# Minibinder design against a Pseudomonadota 3'-5' exonuclease

Target exonuclease: MNTFYLDTETTGLHPATDELVEIAVVDDAGNIVLDTLLRPAESTAWPDAQRIHGISPDDVAMAPTREDVLPELLALVTGARLVIYNADFDLGFLPEVATAADQVSCCMLDFAEHIGDWNDYRWHKLDSAANYVGFHWPGSKHRAAADALACRAVWQYLRRQDDQP

Starting binder: MIELTKVVRYPNSATFTFEKDGDALYVYIAGDQIYAYFDADADDGSITLEDAREAREESREIANQ

Structure prediction before any mutation:
């Protein structure tokens, strides 16, 4: 079973009203196998989100829609293990992916459980988890490919801990 | 204690906001699907995994009313 790491950027926090502006998928070897901006159907501006990820309306004006990309995304993740940091966030925007993957793991929850002896099963943002496992950021945080690579680093660290006697 | 502070209903979904000590957890219910997630860009928060489980249960109960 193949393992993939997925991250998205959005216009806001709520799948009911907000939309995707970026998707990235990274394989277990660390290759970026999907990396695309997306043009939202309804949203025309997202200043709070733009301050975080740097993606402007102009950046996505000529981008494909989520519907354009969805067949390729589903072909990648069908029958696979999909690992996402704070997974229910991204899956709220991509319910089709939740159905297609064989397994979905939330790396945030697994990380919280791993270090819970001192943190009482509390959540930790990706930046904190990535720094904990020694991940060196390859440039801008808060872009989907960089965050997917960070999620991969955290997940692979956790799997090495699980395998140790 | 985590507390429900906002409910927004749409024709086919609902969004719930829970708060504890200035931190937020969001629950999104669409049809039979329920998603509970943190603001990923916020600092490490006071909301526990147990709090998140309670929030999911309360949201489901309210959605079924």
């Amino acid at each position: 079973m193949n393992t993939f790491y997925l991250d998205t950027e959005t216009t806001g926090l709520h799948p009911a009203t907000d939309e995707l502006v970026e998707i990235a998928v990274v394989d277990d070897a660390g290759n970026i196998v999907l990396d695309t901006l997306l043009r939202p159907a309804e949203s025309t501006a997202w200043p709070d989100a733009q301050r975080i990820h740097g993606i402007s309306p102009d950046d996505v004006a000529m981008a494909p829609t989520r519907e354009d990309v969805l067949p390729e995304l589903l072909a990648l993740v069908t029958g696979a293990r999909l690992v996402i940091y704070n997974a229910d966030f991204d899956l709220g925007f991509l319910p089709e992916v939740a159905t297609a993957a064989d397994q979905v793991s939330c790396c945030m929850l697994d990380f919280a459980e791993h270090i819970g002896d001192w943190n009482d099963y509390r959540w930790h943002k990706l930046d904190s988890a990535a720094n904990y496992v020694g991940f060196h950021w390859p440039g801008s945080k808060h872009r989907a490919a960089a965050d997917a690579l960070a999620c991969r680093a955290v997940w692979q660290y956790l799997r090495r801990q699980d395998d140790q006697p | 204690m985590i507390e429900l502070t906002k409910v927004v209903r749409y024709p086919n979904s609902a969004t719930f906001t829970f708060e504890k000590d200035g931190d937020a957890l969001y629950v999104y219910i669409a049809g039979d699907q329920i998603y509970a997630y943190f603001d990923a860009d916020a600092d490490d928060g006071s909301i526990t995994l147990e709090d998140a489980r309670e929030a999911r249960e309360e949201s489901r109960e309210i959605a079924n009313q």

All structures and outcomes here are model predictions, and none has been tested experimentally.

## The fourth strand and following loop

Predicted engagement of the target by the A36G+Y37F+A40I+G45I mutant wanes sharply against the starting design, the current lead. No reliable pose emerges. In the lead, binder A36 hydrogen-bonds through its backbone to target D88, and binder Y37 to the backbone of target L13. Glycine may loosen the strand, and phenylalanine lacks tyrosine's hydroxyl.

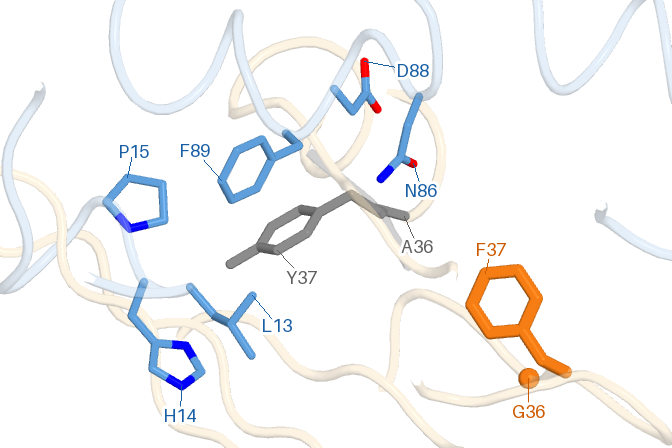
Y37F and A36G overlaid on the lead's pose near target L13, D88 and F89, with old side chains gray, new ones orange and target residues blue. These views use one predicted model apiece and draw its polar contacts as dashes; the text follows the consensus of the predictions, so the two can differ.

With K6E+D43E introduced, predicted affinity falls steeply, and the binder's placement becomes uncertain. Binder K6 has no steady target contact, and glutamate could in principle keep binder D43's salt bridge to target K125, so the contacts do not explain the drop.

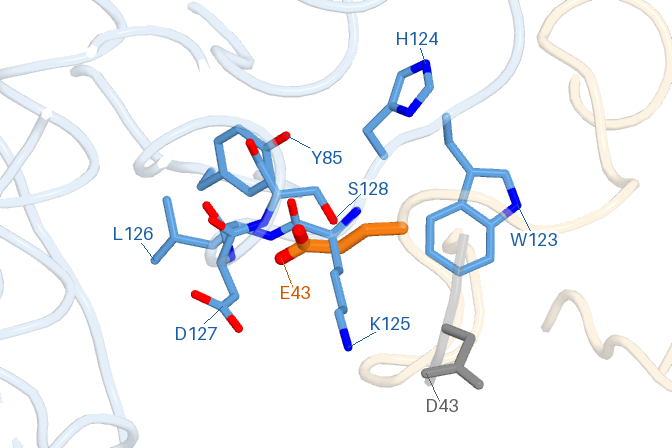
D43E overlaid on the lead's pose near target H124, K125 and S128.

Modelled binding by D44N+G45R+I47K+R56Y trails the current lead badly, with no dependable pose. Binder D44 hydrogen-bonds to target H124, S128 and the K125 backbone, while binder R56 pairs with target D88. The swaps remove that pairing and put positive charge near target R122, either of which could hurt.

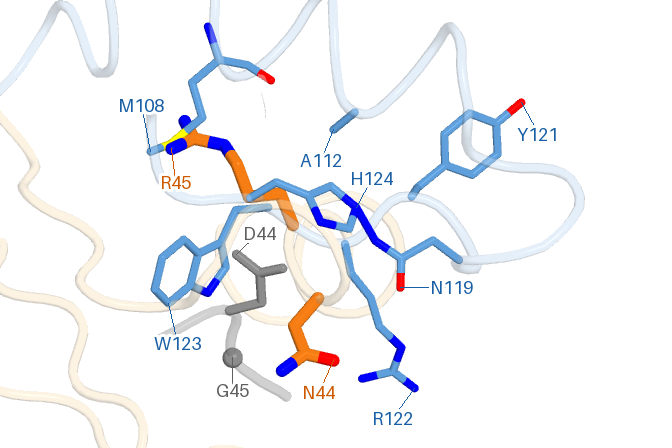
D44N and G45R overlaid on the lead's pose near target R122, W123 and H124.

## Edges of the interface

In a word, the prediction for Y10H+G45N is neutral. The smaller binder H10 keeps target A16 but leaves T17. Binder N45 gains a backbone hydrogen bond to target R122, and binder Y37 bonds to target H14. Lost bonds to target H124 and Y121 may offset these gains.

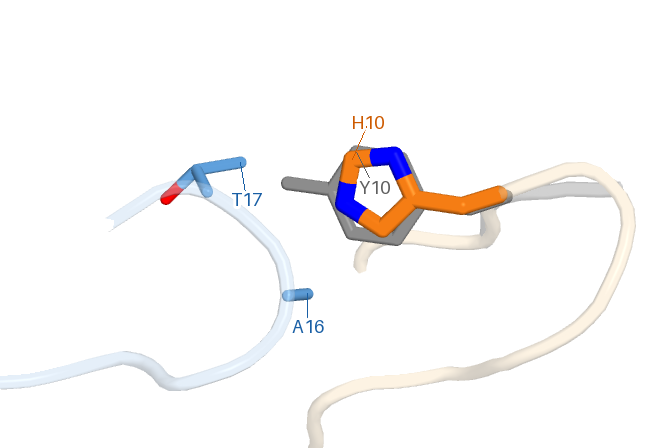
Y10H beside target A16 and T17.

Under A42D+L49Y, interaction with the target is predicted to be essentially unaffected. Binder position 42 still only grazes target K125. At binder position 49, tyrosine keeps leucine's contacts with target L109 and Y121 and also reaches A112, suggesting room for a ring but little reward.

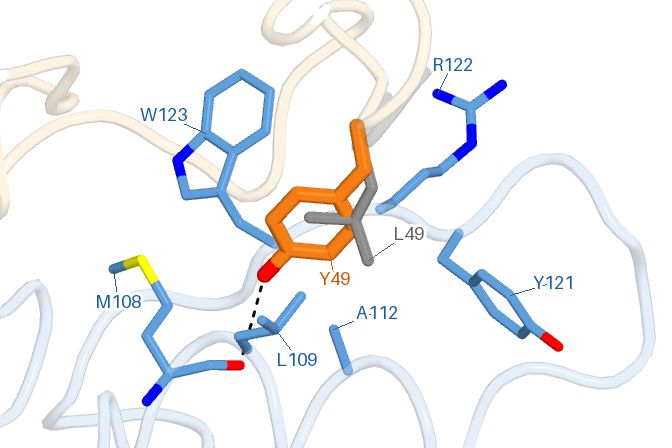
L49Y among target L109, A112 and Y121.

## The aromatic strand

Computed engagement by Y35F+Y37Q weakens greatly, leaving no trustworthy pose. Binder Y35 lies against target D88, L91 and G92, and binder Y37 against target L13, P15, D88 and F89. Glutamine would cover that largely nonpolar patch poorly, though the hydroxyl lost at 35 may also matter.

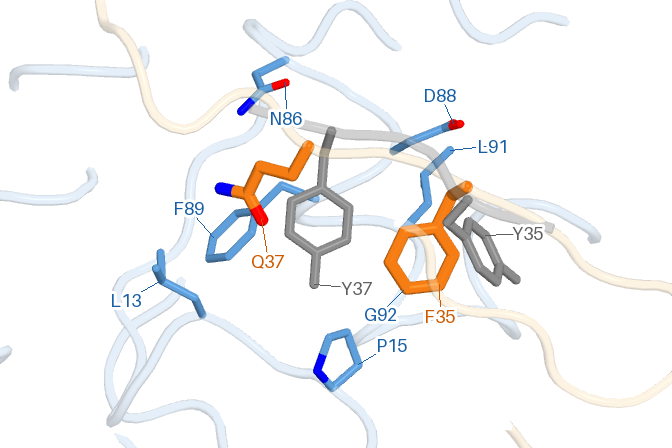
Y37Q and Y35F overlaid on the lead's pose near target L13, P15, D88 and L91.

With F38L+D39Y introduced, expected affinity drops sharply and the pose is unresolved. Binder F38 rests on target M108 and W123, a site leucine may fill less well. Tyrosine also adds bulk where binder D39 meets target L13.

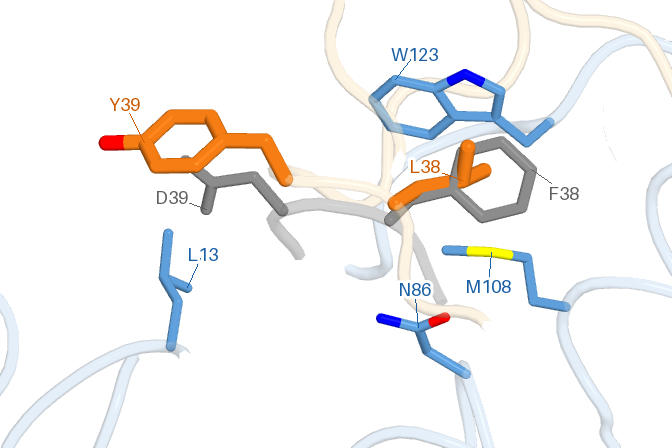
F38L and D39Y overlaid on the lead's pose near target L13, M108 and W123.

Predicted binding by Y35V+D43S+D44G+I47F falls far short of the current lead, without a convincing pose. The binder gives up its ring over target L91 and both acidic side chains near target K125, so several losses may combine.

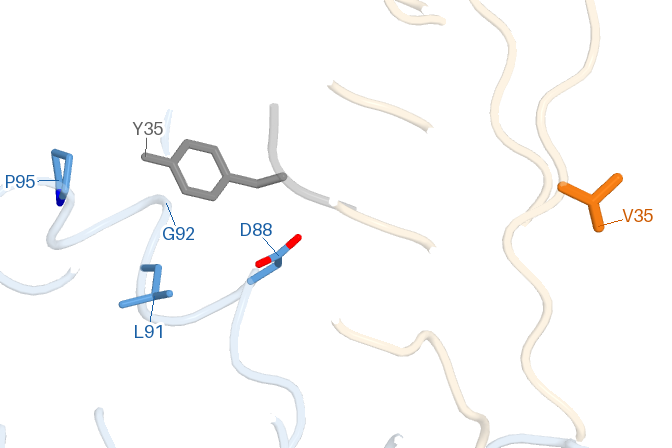
Y35V overlaid on the lead's pose near target D88, L91 and G92.

## The loop between target L13 and W123

The computed verdict on Y10H+D41W is better, and it becomes the current lead. Binder D41 touched only target I52, whereas tryptophan spreads across target G12, L13, A49 and I52. Binder H10 makes little contact, and binder Y37 again bonds to target H14. Since Y10H appeared in a neutral mutant, burial of the large indole is the likelier cause, although D41W is never tested alone.

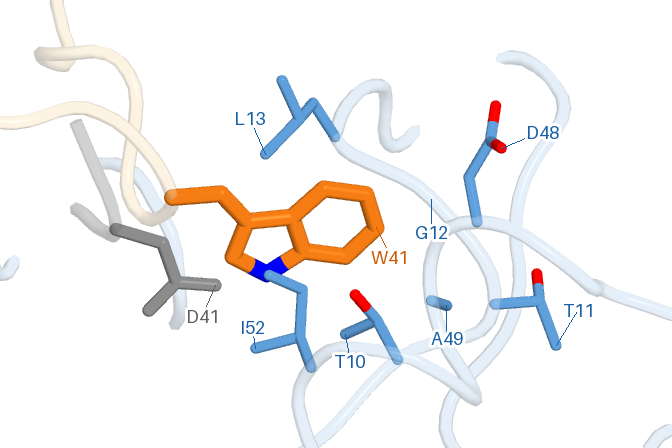
D41W among target G12, L13, A49 and I52.

Under A40P+D43E+G45N+I47L, the modelled interaction is favoured, and all these swaps carry forward into the new lead. Binder P40 adds target L13 to alanine's contact with F89 and may stiffen the loop. Binder N45 trades a backbone bond to target R122 for packing and hydrogen bonding with W123. Binder L47 keeps its backbone bond to target W123, and binder E43 keeps the K125 salt bridge, so D43E is tolerated here despite the K6E+D43E result. No single swap can be credited.

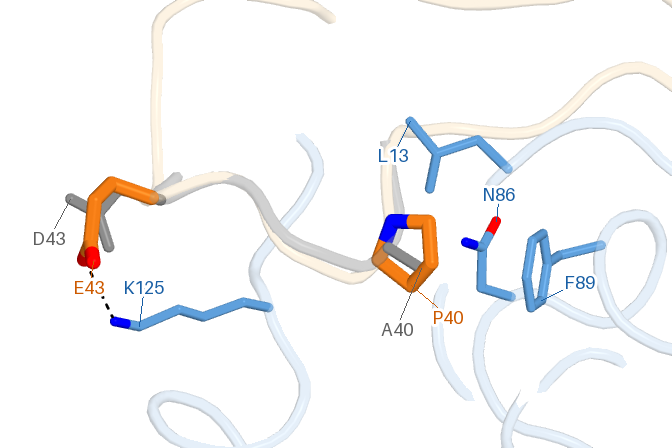
A40P and D43E near target L13, F89 and K125.

Engagement by Y26R+F38I+L47Q+T48S is predicted to wane drastically, with no secure placement. The binder loses the Y26 ring from target L13 and H14, and the F38 ring from target M108 and W123. This second aliphatic replacement at 38 hints that a ring matters there.

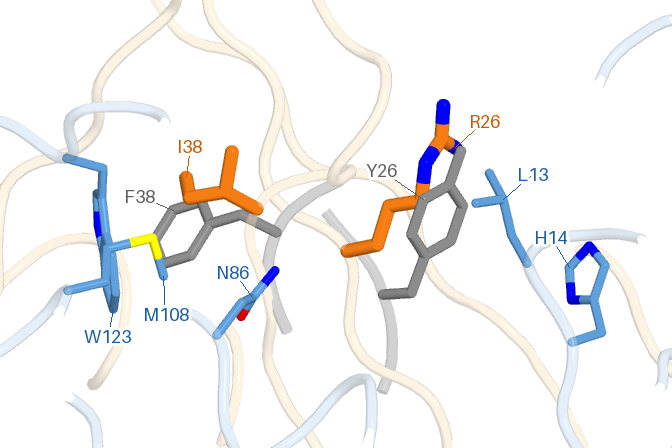
F38I and Y26R near target L13, H14, M108 and W123.

With N45D+L47F introduced, computed affinity falls. Both binder positions keep their hydrogen bonds to target W123, but neighbouring binder residues 42, 44 and 48 lose packing against target W123, K125 and R122, respectively. The added charge or bulk may shift the loop.

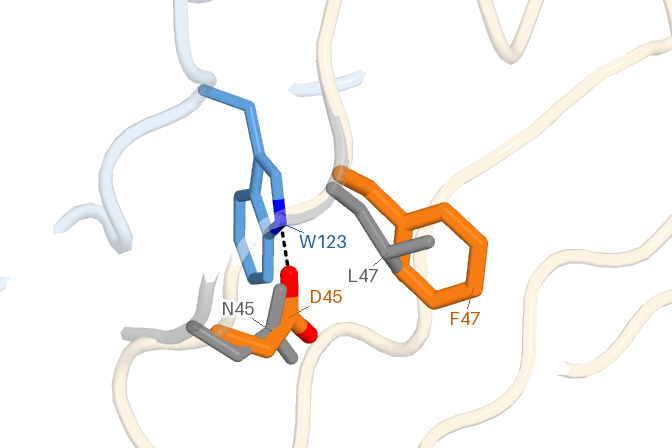
N45D and L47F beside target W123.

## The helix and neighbouring contacts

Expected binding by Y28W+D39E+S46H+L49Q trails the current lead. The swaps at binder positions 28, 39 and 46 leave their contacts unchanged. Binder Q49 gains a hydrogen bond to the target L109 backbone but loses leucine's contact with target A112. A polar amide may suit this nonpolar patch poorly.

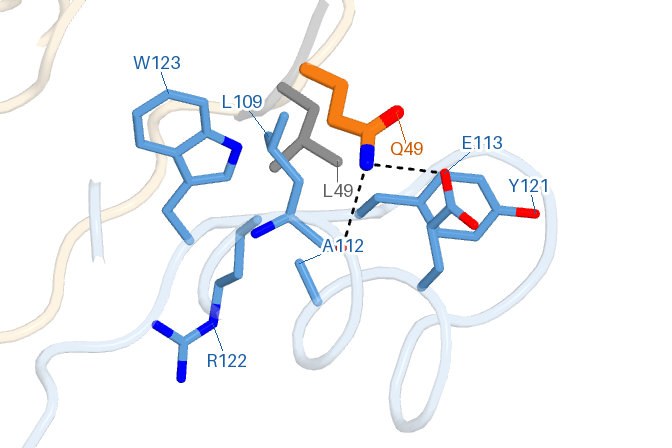
L49Q among target L109, A112 and Y121.

Y35F+P40L+W41D+N45D comes out far worse in the prediction, with no credible pose. It undoes binder W41's broad packing around target L13 and I52 and removes the neighbouring proline. The starting design holds a pose with D41, so that reversal is probably not the whole explanation.

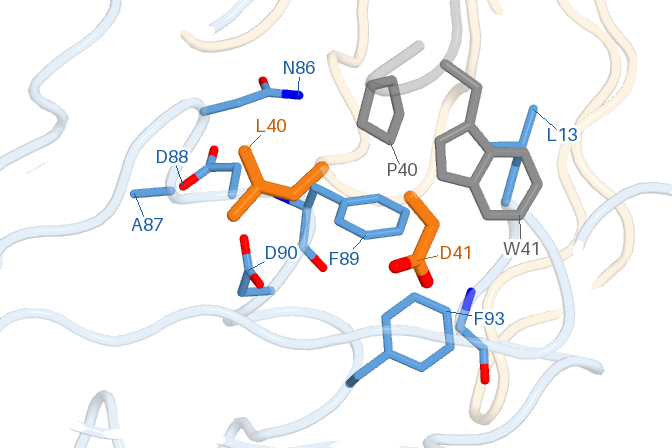
W41D and P40L overlaid on the lead's pose near target L13, P15 and F89.

Under E43V+R56K, predicted interaction is little changed. Binder K56 preserves arginine's salt bridge to target D88. Binder V43 gives up the bridge to target K125 and only brushes it, suggesting that this pairing is dispensable in the current lead.

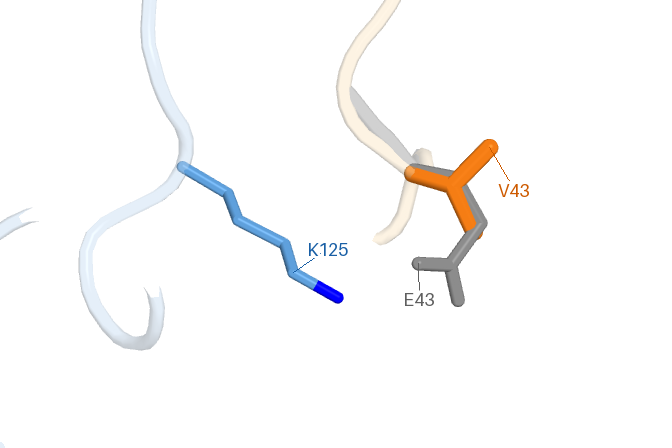
E43V beside target K125.

## The strand over target D88

Modelled engagement by Y37A+L49Q wanes. Binder A37 still touches target D88 and F89, but loses tyrosine's packing on target P15 and its hydrogen bonds to L13 and H14. Binder Q49 again bonds to the target L109 backbone and leaves A112. Either swap could contribute.

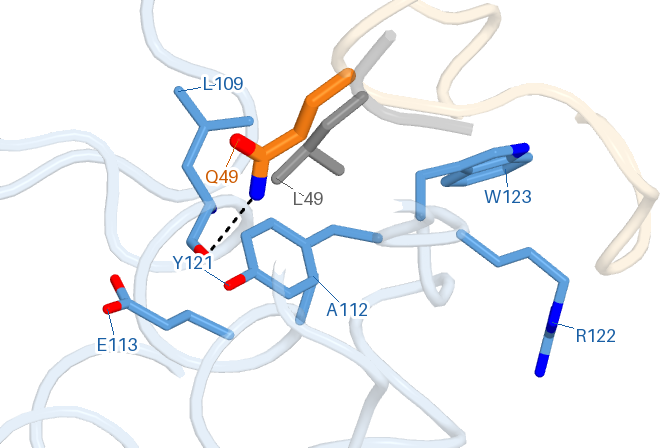
L49Q beside target L109, A112 and Y121.

With A36L+F38M+E43M+T48I introduced, predicted affinity plunges and no clear pose remains. Leucine may crowd the spot where binder A36's backbone bonds to target D88, while methionine removes the binder's ring from target M108 and W123. Given the E43V result, losing the charge at 43 seems a less likely cause.

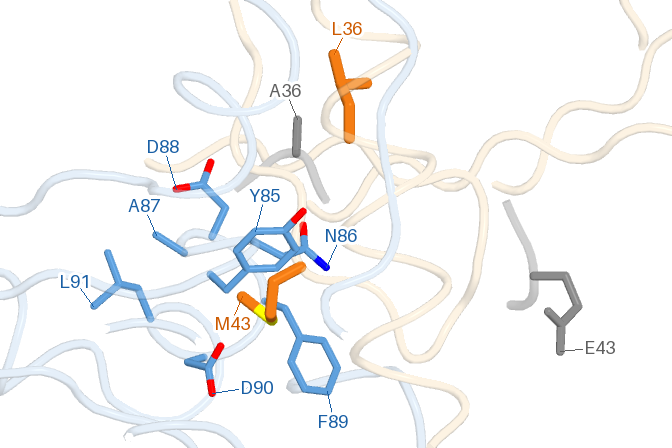
E43M and A36L overlaid on the lead's pose near target N86, D88 and F89.

Computed binding by Y35H+F38Y resembles that of the current lead. Binder H35 keeps tyrosine's packing on target D88, L91 and G92 and adds a hydrogen bond to D88. Binder Y38 keeps the backbone bond to target N86 and the packing on M108 and W123. Both remain aromatic, which may explain the tolerance.

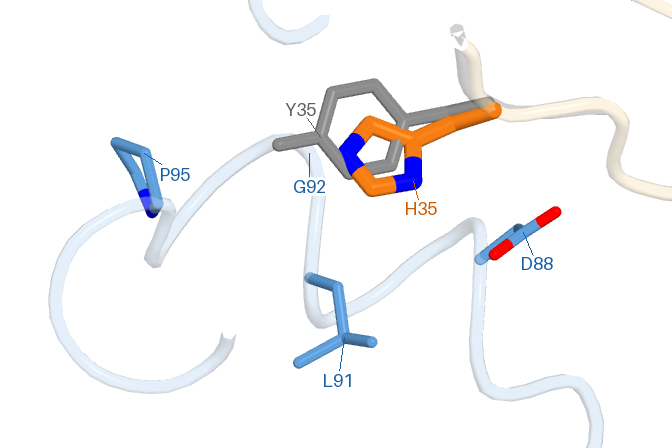
Y35H among target D88, L91, G92 and P95.

## What the target wants

The best design carries Y10H+A40P+D41W+D43E+G45N+I47L. It is predicted to bind far better than the start, with a confidently modelled interface.

Final binder: MIELTKVVRHPNSATFTFEKDGDALYVYIAGDQIYAYFDPWAEDNSLTLEDAREAREESREIANQ

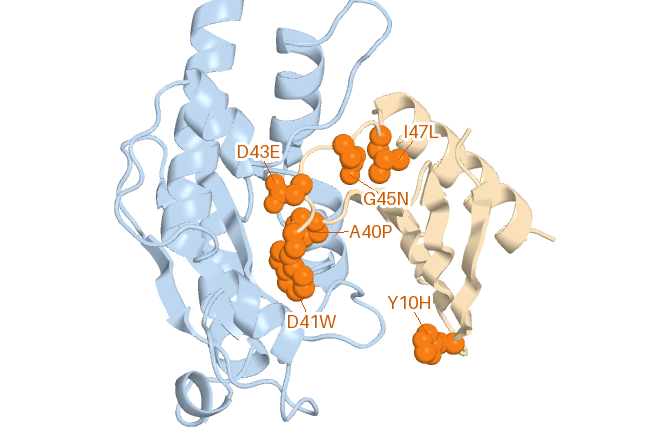
The final complex, with the target pale blue, the binder pale orange and side chains that differ from the start as orange spheres.

The predictions favor an aromatic binder strand, backbone-bonded to target N86 and D88: tyrosine or histidine at 35, alanine at 36, tyrosine at 37, and phenylalanine or tyrosine at 38. Binder Y26 and Y28 extend the coverage across target L13 to A16.

In the binder loop, they favor P40 and W41 against the nonpolar surface around target L13, F89 and I52, D44 beside target K125 and S128, and N45 and L47 along target W123. Binder position 49 suits leucine or tyrosine against target L109 and Y121, and 56 suits arginine or lysine opposite target D88. Positions 10 and 43 appear more forgiving.

Mutants that remove rings at binder positions 35, 37 or 38, or introduce F35, D45 or Q49, or replace D44, all fare worse in the predictions. These swaps always come with others, so the case against each is an inference.